Q: The target is a DUF3293 domain-containing protein from Pseudomonadota, and the binder is a 92-residue minibinder.
Target sequence: MASAIDAETLRAYRETHYRVLGDMPMTLRIDQPSAALAALHRALGVGCSAFITAANPFSQRCDDAANARRQLALAQDINALGLHAIEAAGEHPDNGWPAEPSFLVPGLPLAEARALGQTYQQNAVVWSGADAVPRLVLLR
Starting binder sequence: MKKKKAEKIIEEVLEKYKDFINAVIKEFIKRGLEKSEIEIKMKGKDGDEYSVKIELRNEGDHYTMTIWVKKNPKDGNFDDTEPFTFRLTPPT

This is the structural model for those sequences.
Amino acid sequence: MASAIDAETLRAYRETHYRVLGDMPMTLRIDQPSAALAALHRALGVGCSAFITAANPFSQRCDDAANARRQLALAQDINALGLHAIEAAGEHPDNGWPAEPSFLVPGLPLAEARALGQTYQQNAVVWSGADAVPRLVLLR
Amino acid sequence: MKKKKAEKIIEEVLEKYKDFINAVIKEFIKRGLEKSEIEIKMKGKDGDEYSVKIELRNEGDHYTMTIWVKKNPKDGNFDDTEPFTFRLTPPT
Repeated sequence: MASAIDAETLRAYRETHYRVLGDMPMTLRIDQPSAALAALHRALGVGCSAFITAANPFSQRCDDAANARRQLALAQDINALGLHAIEAAGEHPDNGWPAEPSFLVPGLPLAEARALGQTYQQNAVVWSGADAVPRLVLLR
Repeated sequence: MKKKKAEKIIEEVLEKYKDFINAVIKEFIKRGLEKSEIEIKMKGKDGDEYSVKIELRNEGDHYTMTIWVKKNPKDGNFDDTEPFTFRLTPPT
């Protein structure tokens, strides 16, 4: 099975700490059930959530101004769907890469999470369903 | 970081996020999870920034909550800090 995403990049995604900021702070890990995420879903009355970014298309570093414009556009798209974008960041614990600005989007269905990730040239999105287990969803 | 300072920061985080932490504990128990963790970054009353890691664990016959505190950016990894462990009394 061929993927356009190299193995080192996929490993980095799986090692990443997906931090959610705000009043219900947490750190999500791929394939690890999260009681905090379950609590967030219950508090907001939703059954799913997506962790997505528009920054650094295809994992290629962009300058901060370009990434800020991409993040603003993504937030506007999320709001147009009637959903809220919660401030978040992807942080790799060991490789020294800067934190990547992101959003947690409660209530965003998988199909729409995939579509937004494709619109913003992302290799993957992270999506959690009713089991509150973040899953890496490859777009390429 | 000194033990007394860490205890103060722990009290601050548990007070500020009490309702959320209680909700997380309930979900942790309800879902039968073995482990779950929360990491909280917060500004202490002293004006400094801290990261707090809270790990919930099913020990089999009881539950524990273990808390690490580090001062950002001075302290490195949570593993370099002394943890505080509490035995949880389940709500039911």
Every structure here is predicted, and every binding verdict is computed from those predicted interfaces, not measured. The first candidate carries L33M + S36N + S51R. In the binder, Leu33, in a loop, rests on target Pro33 and Ala35; Ser36, on strand 1, hydrogen-bonds to the backbone of target Ala35; Ser51, on strand 2, has no steady contact. How does this variant bind compared with the starting design?

A: It is predicted to bind more tightly, so it becomes the baseline. Binder Asn36 now hydrogen-bonds to the backbone of both target Pro33 and Ala35, and binder Arg51 forms a salt bridge with target Glu91. Met33 keeps Ala35 but loses Pro33. The added polar and charged contacts probably help, though the three mutations are not separated.

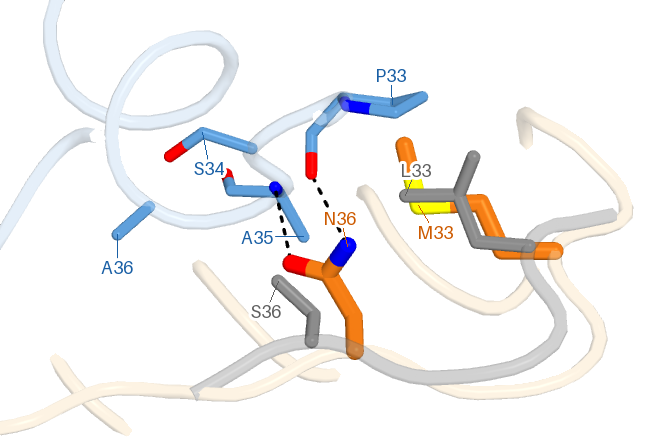
L33M and S36N in the binder, with target Pro33, Ser34, Ala35 and Ala36; the old side chains are gray, the new ones orange and the target's residues blue. Throughout, dashed lines are the polar contacts of just the one model drawn; the discussion ignores those that don't recur across predictions.

Q: Suppose someone swapped in Y17M + E27D + E39L. On helix 1, binder Tyr17 lies against target Pro25, while Glu27 touches target Ala38, Ala39 and Arg42 and makes a salt bridge with that arginine. Glu39, on strand 1, hydrogen-bonds through its own backbone to target Thr27. Would this be an upgrade?

A: No, a large downgrade by prediction, and the baseline stays. The model no longer settles on a trustworthy interface, so no new contacts can be read. Asp27 keeps the negative charge but is shorter, which may leave Arg42 harder to reach. The trio does not show which mutation matters most.

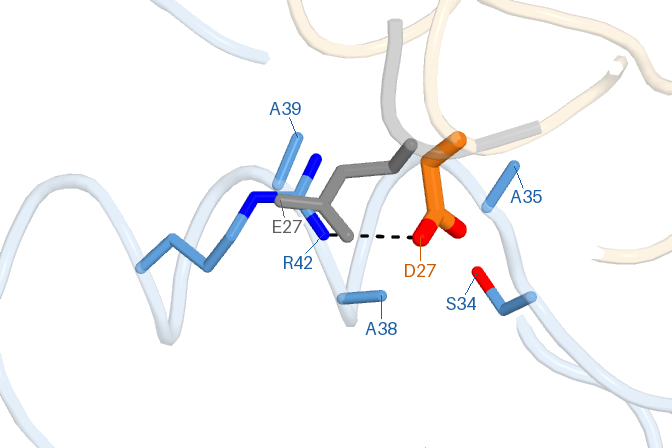
E27D in the binder, near target Ser34, Ala35, Ala38, Ala39 and Arg42.

Q: Categorise Y17G + E27K + E39Q: affinity-enhancing, reducing or neutral? The same three baseline residues are replaced, with the contacts just described.

A: Strongly affinity-reducing, as predicted. Again there is no dependable placement of the binder. Lys27 would put a positive charge where Glu27 had paired with target Arg42, a likely source of repulsion. Gly17 also removes the whole side chain that met Pro25, so the blame cannot be assigned to one position.

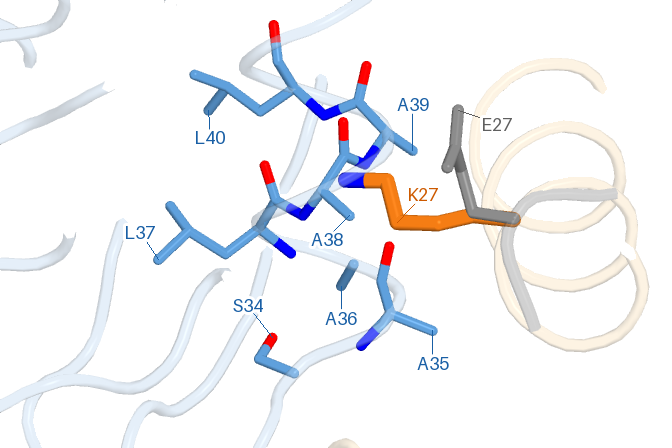
E27K in the binder, laid onto the baseline's pose, with target Ser34, Ala35, Ala36, Leu37, Ala38, Ala39 and Leu40.

Q: What's the verdict on E27I + K30W + I40W? Binder Glu27 holds its salt bridge to target Arg42, Lys30 on the same helix sits near that arginine with a like charge, and Ile40 on strand 1 rests on target Pro25.

A: Unfavourable, with much weaker predicted binding. The interface is not reliably modelled. Ile27 cannot pair with Arg42's charge, which may outweigh any relief from removing Lys30's. The effect of either tryptophan alone remains unknown.

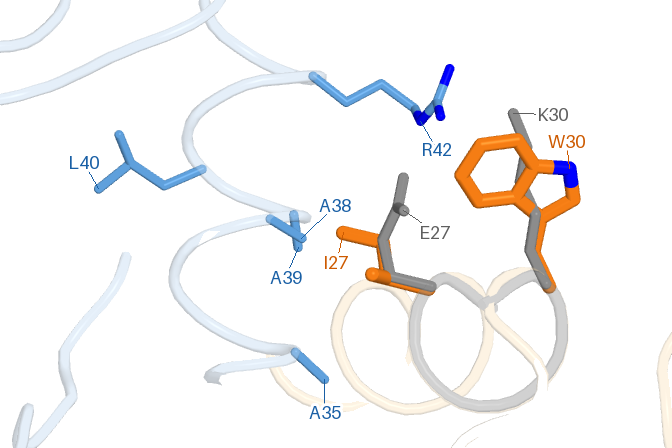
E27I and K30W in the binder, laid onto the baseline's pose, with target Ala35, Ala38, Ala39, Leu40 and Arg42.

Q: Evaluate I9V + A23L + W68Y. Binder Ile9, on helix 1, and Trp68, on strand 3, have no steady target contact; Ala23, on helix 1, only grazes target Ala39.

A: No discernible effect on predicted affinity, so the baseline is unchanged. Leu23 does reach further, touching target Ala39 and Ala43, and binder Phe20 and Val24 also gain contact with Ala39. The extra greasy contact seems to bring no net benefit here. Val9 and Tyr68 remain away from the target.

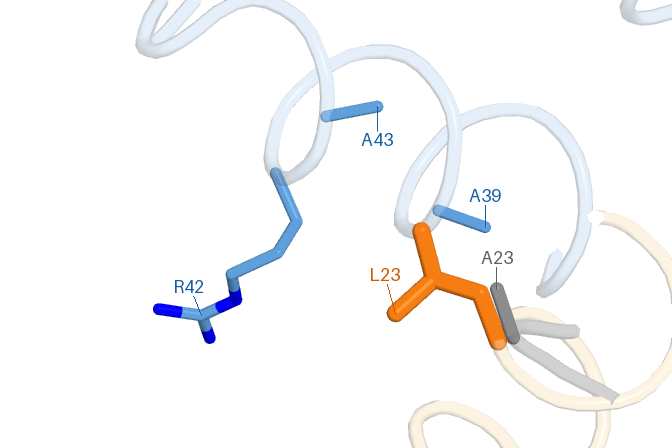
A23L in the binder, with target Ala39, Arg42 and Ala43.

Q: Does Y17F + F20L + K74R strengthen or weaken the complex? Binder Tyr17 meets target Pro25; Phe20, one helical turn along, covers target Met24, Pro25 and Ala36; Lys74, in a loop, just brushes target Pro93.

A: It weakens it greatly, according to the prediction, and no believable interface emerges. Leu20 is still greasy but lacks the flat aromatic ring, which may suit this patch less well. Phe17 loses only tyrosine's hydroxyl, yet its share of the damage cannot be isolated.

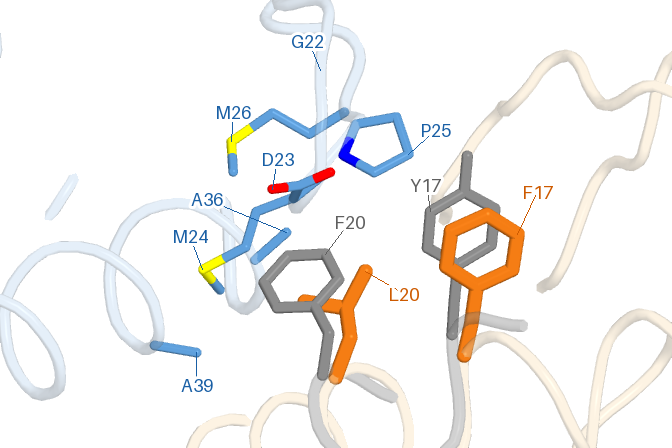
Y17F and F20L in the binder, with target Gly22, Asp23, Met24, Pro25, Met26, Ala36 and Ala39.

Q: How does the F20V + F28L + R31K variant compare with the baseline? All three positions are on helix 1. Binder Phe20 covers Met24, Pro25 and Ala36 of the target, Phe28 lightly meets target Ala35, and Arg31 touches target Ala38 and hydrogen-bonds to the backbone of target Ala130.

A: It is predicted to bind far more weakly, with no dependable pose. Val20 is much smaller than phenylalanine and probably fills less of the greasy patch. Lys31 keeps the positive charge, but whether it could replace arginine's hydrogen bond is not shown.

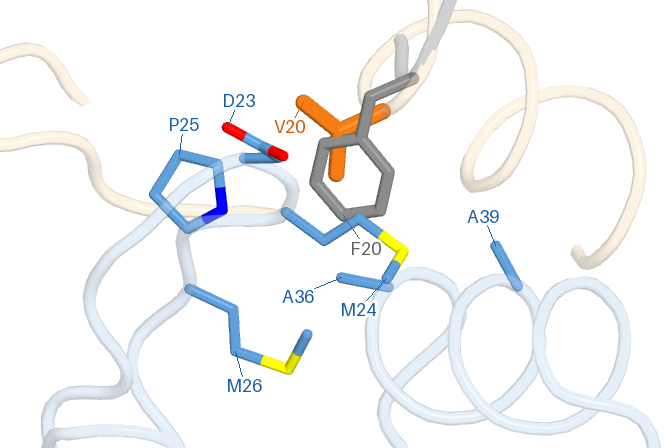
F20V in the binder, laid onto the baseline's pose, with target Asp23, Met24, Pro25, Met26, Ala36 and Ala39.

Q: Suppose the same three positions become F20Y + F28Y + R31D instead. Would that be an upgrade?

A: No, a large predicted downgrade. Yet Tyr20 keeps all of phenylalanine's contacts and adds a hydrogen bond to the backbone of target Pro25. Tyr28 still only skims Ala35, and binder Glu27 gains contact with that residue. The clearest loss is at Asp31, which merely grazes Ala38 and no longer bonds to Ala130; that may contribute, but the group is not separated.

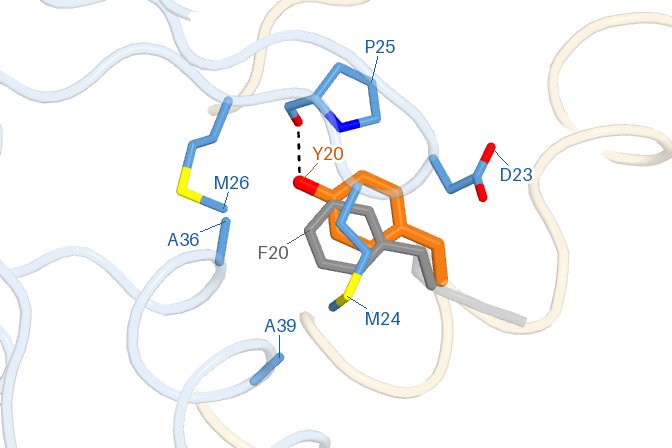
F20Y in the binder, with target Asp23, Met24, Pro25, Met26, Ala36 and Ala39.

Q: Categorise A23N + N36Q + K41A. Binder Ala23 grazes target Ala39; Asn36 touches target Ser34 and Ala35 and hydrogen-bonds to the backbone of Pro33 and Ala35; Lys41, on strand 1, sits near target Arg19 with a like charge.

A: Affinity-reducing, by prediction. Gln36 keeps the bond to Ala35's backbone but loses the one to Pro33's, a plausible cost of the longer side chain. Asn23 changes little in contact, Ala41 lightly touches Arg19, and binder Met33 regains Pro33. The baseline stays.

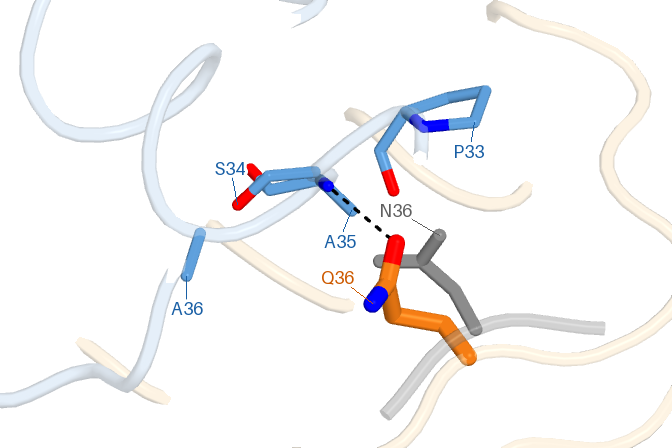
N36Q in the binder, with target Pro33, Ser34, Ala35 and Ala36.

Q: What's the verdict on K41D alone, which reverses the charge facing target Arg19?

A: Favourable: predicted binding improves, and this becomes the new baseline. Asp41 forms a salt bridge with Arg19, and binder Glu39 now does too, while also gaining backbone pairing with target Thr27. Binder Arg51 comes to rest on Arg19. Replacing repulsion with attraction is the likely reason, even though Asp41 also lies near the like-charged target Glu91. As a single mutation, it earns the credit.

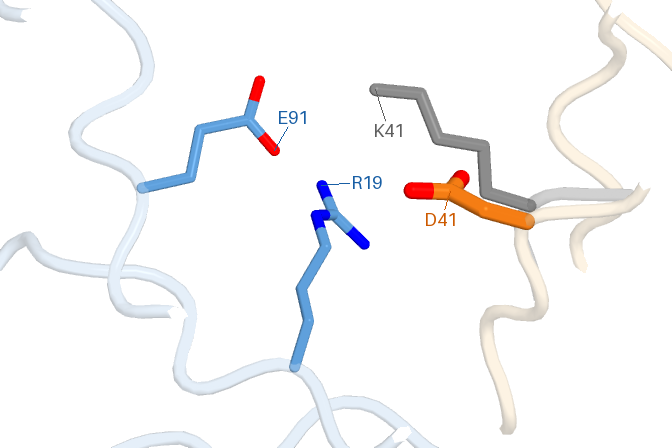
K41D in the binder, with target Arg19 and Glu91.

Q: Evaluate P90K, also alone. Binder Pro90 is in a loop with no steady target contact.

A: Predicted affinity decreases, so the baseline is kept. Lys90 does not touch the target either, and the only listed change is that binder Asn36 gains contact with target Ser34. The contacts do not explain this result.

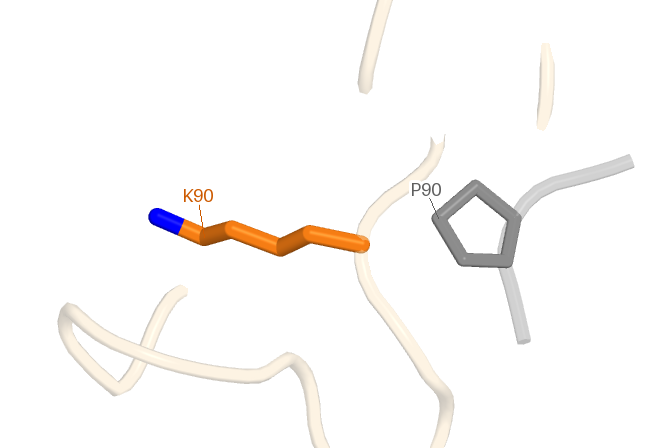
P90K in the binder, with the old binder laid onto the new pose and no target residue close enough to be drawn.

Q: Does F20L + F28Y + D41H strengthen or weaken the complex? Binder Phe20 covers target Met24, Pro25 and Ala36, Phe28 skims Ala35, and Asp41 pairs with Arg19.

A: It weakens it greatly, the prediction says. Leu20 loses Ala36, while Tyr28 changes nothing visible. His41 hydrogen-bonds to Arg19 and rests on it, but the salt bridges from both Asp41 and Glu39 are gone. Losing negative charge beside Arg19 may be part of the cause.

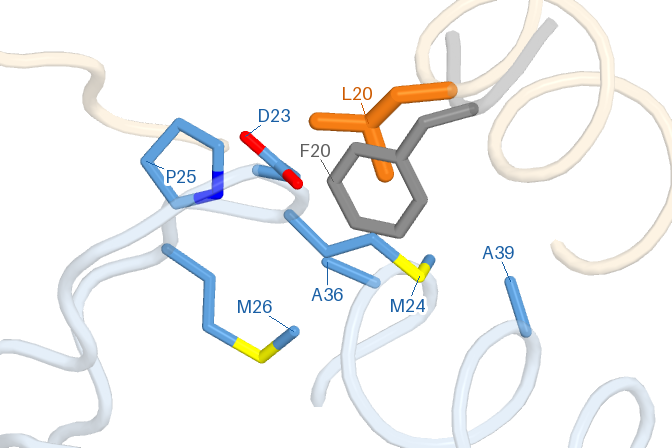
F20L in the binder, with target Asp23, Met24, Pro25, Met26, Ala36 and Ala39.

Q: How does F20L + E39R + I40L bind compared with the baseline? Here binder Glu39 pairs with target Arg19 and backbone-bonds to Thr27, and Ile40 rests on target Pro25.

A: More weakly, by prediction. Arg39 touches target His17 and Thr27 and keeps a backbone hydrogen bond to Thr27, but its positive charge cannot pair with Arg19, a likely penalty. Leu20 again lacks Ala36, whereas Leu40 stays on Pro25. The baseline holds.

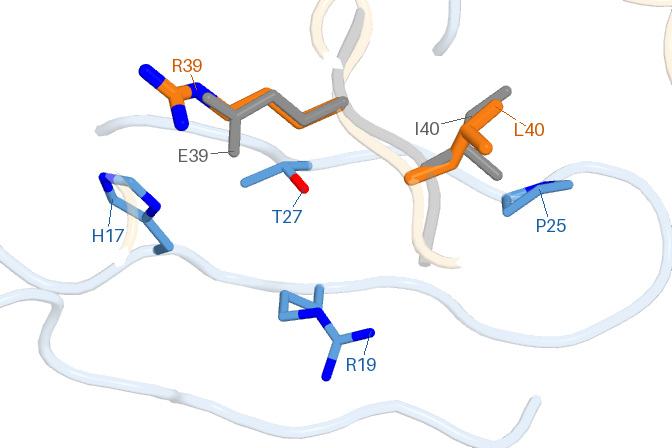
E39R and I40L in the binder, with target His17, Arg19, Pro25 and Thr27.

Q: Suppose someone swapped in F20V + E27F + F28M. Binder Phe20 covers the Met24, Pro25 and Ala36 patch, Glu27 pairs with target Arg42, and Phe28 skims target Ala35. An upgrade?

A: No, a large downgrade in the prediction, which gives no interface worth reading. Phe27 is bulky and greasy but cannot form a salt bridge with Arg42, a probable weakness. Val20 and Met28 were changed at the same time, so their shares are unknown.

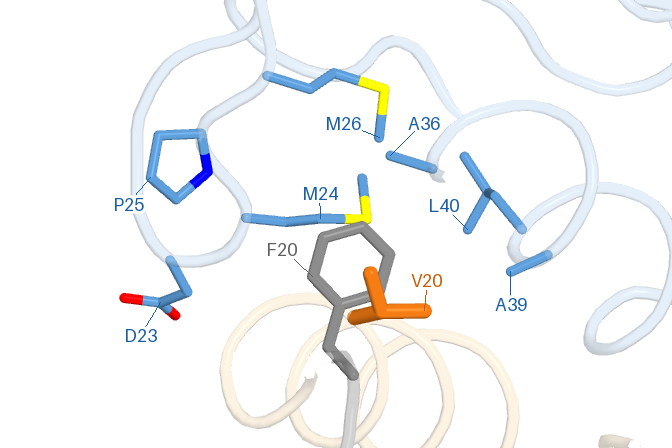
F20V in the binder, with target Asp23, Met24, Pro25, Met26, Ala36, Ala39 and Leu40.

Q: Categorise Y17I + E27Y + E39L. In the baseline, binder Tyr17 touches target Asp23 and Pro25, Glu27 pairs with Arg42, and Glu39 pairs with Arg19 besides its backbone bonds to Thr27.

A: Strongly affinity-reducing, as modelled, with no trustworthy pose. Tyr27 and Leu39 both give up negative charges that faced target arginines, which probably hurts. Ile17 also drops the aromatic ring near Pro25, and the three effects are entangled.

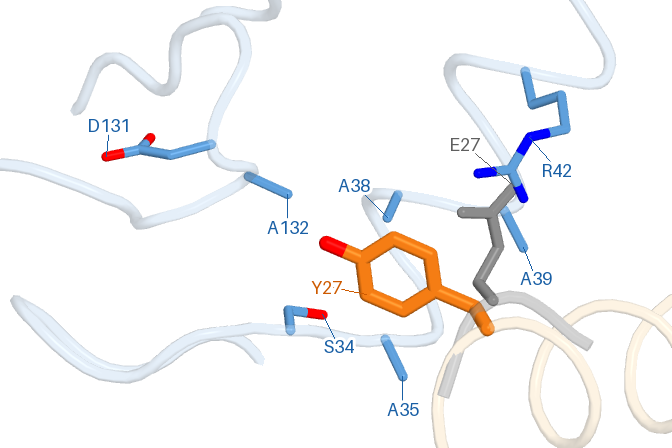
E27Y in the binder, with target Ser34, Ala35, Ala38, Ala39, Arg42, Asp131 and Ala132.

Q: What's the verdict on Y17F + N36A + I38V? Binder Asn36 hydrogen-bonds to the backbone of target Pro33 and Ala35, and Ile38, on strand 1, lightly meets target Pro25 and Ala36.

A: Unfavourable, with much weaker predicted binding. Phe17 keeps Pro25 but loses Asp23. Ala36 cannot make the side-chain hydrogen bonds and only grazes Ala35, a likely loss. Val38 makes light contacts, now including Met26. Elsewhere, binder Glu39 loses its backbone bonds to Thr27, and Asp41 its salt bridge.

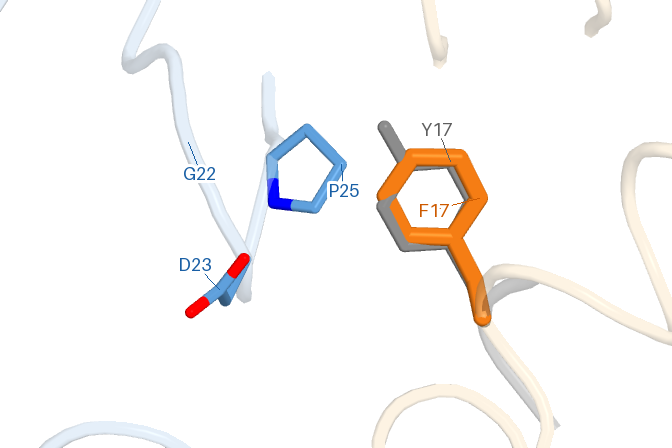
Y17F in the binder, with target Gly22, Asp23 and Pro25.

Q: Evaluate V24A + I40F + K74E. Binder Val24, on helix 1, rests on target Ala35 and Ala36; Ile40 rests on Pro25; Lys74 has no steady contact.

A: Predicted affinity increases, and this becomes the baseline. Ala24 makes only light contact with Ala35, Ala36 and Ala39, Phe40 stays on Pro25, and Glu74 touches nothing. Binder Phe20 gains Met26, Glu27 gains Ala35, and Ile38 rests on Ala36. Asp41 loses its salt bridge, so the change is not all gain. A smaller residue at 24 may allow closer packing nearby, but the trio is unresolved.

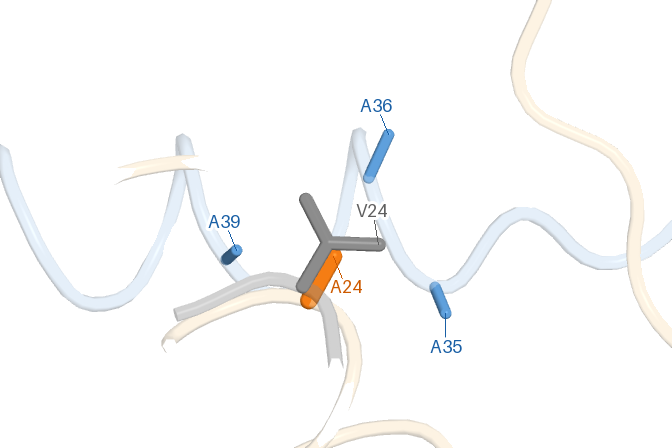
V24A in the binder, with target Ala35, Ala36 and Ala39.

Q: Does A23L + K71E + F84E strengthen or weaken the complex? Binder Ala23 grazes target Ala39; Lys71, on strand 3, and Phe84, on strand 4, have no steady target contact.

A: It weakens it, by prediction, so the baseline stands. The binder adopts a different pose, with Leu23 against target Leu44, His84 and Ile86. Glu71 and Glu84 make no steady contact. The bulkier Leu23 may favour the shift, but the contacts do not settle the cause.

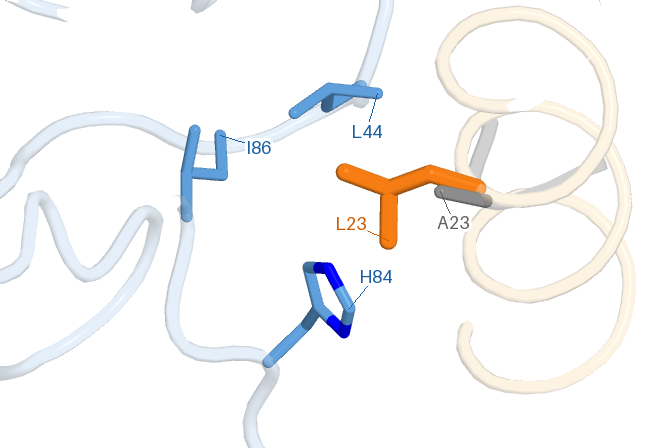
A23L in the binder, with the old binder laid onto the new pose and target Leu44, His84 and Ile86.

Q: With all candidates covered, which design is best?

A: The baseline from V24A + I40F + K74E, which also carries L33M, S36N, S51R and K41D. It is predicted to bind far better than the starting design.
Final binder sequence: MKKKKAEKIIEEVLEKYKDFINAAIKEFIKRGMEKNEIEFDMKGKDGDEYRVKIELRNEGDHYTMTIWVKKNPEDGNFDDTEPFTFRLTPPT

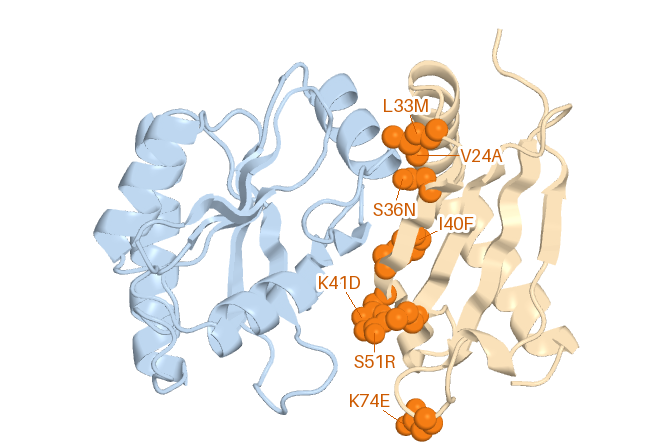
The whole final complex, with the target pale blue, the binder pale orange and the side chains that differ from the start shown as orange spheres.

Q: What does this target want from a binder?

A: The predictions favor a helix with an aromatic, greasy face and well-placed charges, beside a strand that pairs with the target's edge. Binder Tyr17 and Phe20 serve the patch around target Met24, Pro25 and Ala36; every replacement tried there fell in a weaker group, including Phe17 and Tyr20. Glu27 belongs opposite Arg42: shorter, positive, greasy and aromatic substitutes all came in much weaker groups. Arg31 is best kept for its bond to Ala130's backbone, and Phe28 is best left alone, though its light contact does not explain why.

On strand 1, Asn36 suits the Pro33 and Ala35 backbone better than Gln or Ala appeared to, and Glu39 suits Arg19. Position 41 gives the clearest lesson: Asp beats Lys there on its own, although its salt bridge is absent from the final pose. Phe40 is compatible with Pro25, and Arg51 can pair with Glu91.

What to avoid is positive charge facing Arg19 or Arg42, and loss of the aromatic side chains at 17 and 20. Bulk at position 23 offers no predicted gain. Pro90 should stay, for reasons the contacts do not reveal. Most mutations came in groups, so apart from K41D and P90K these are leanings, not isolated effects.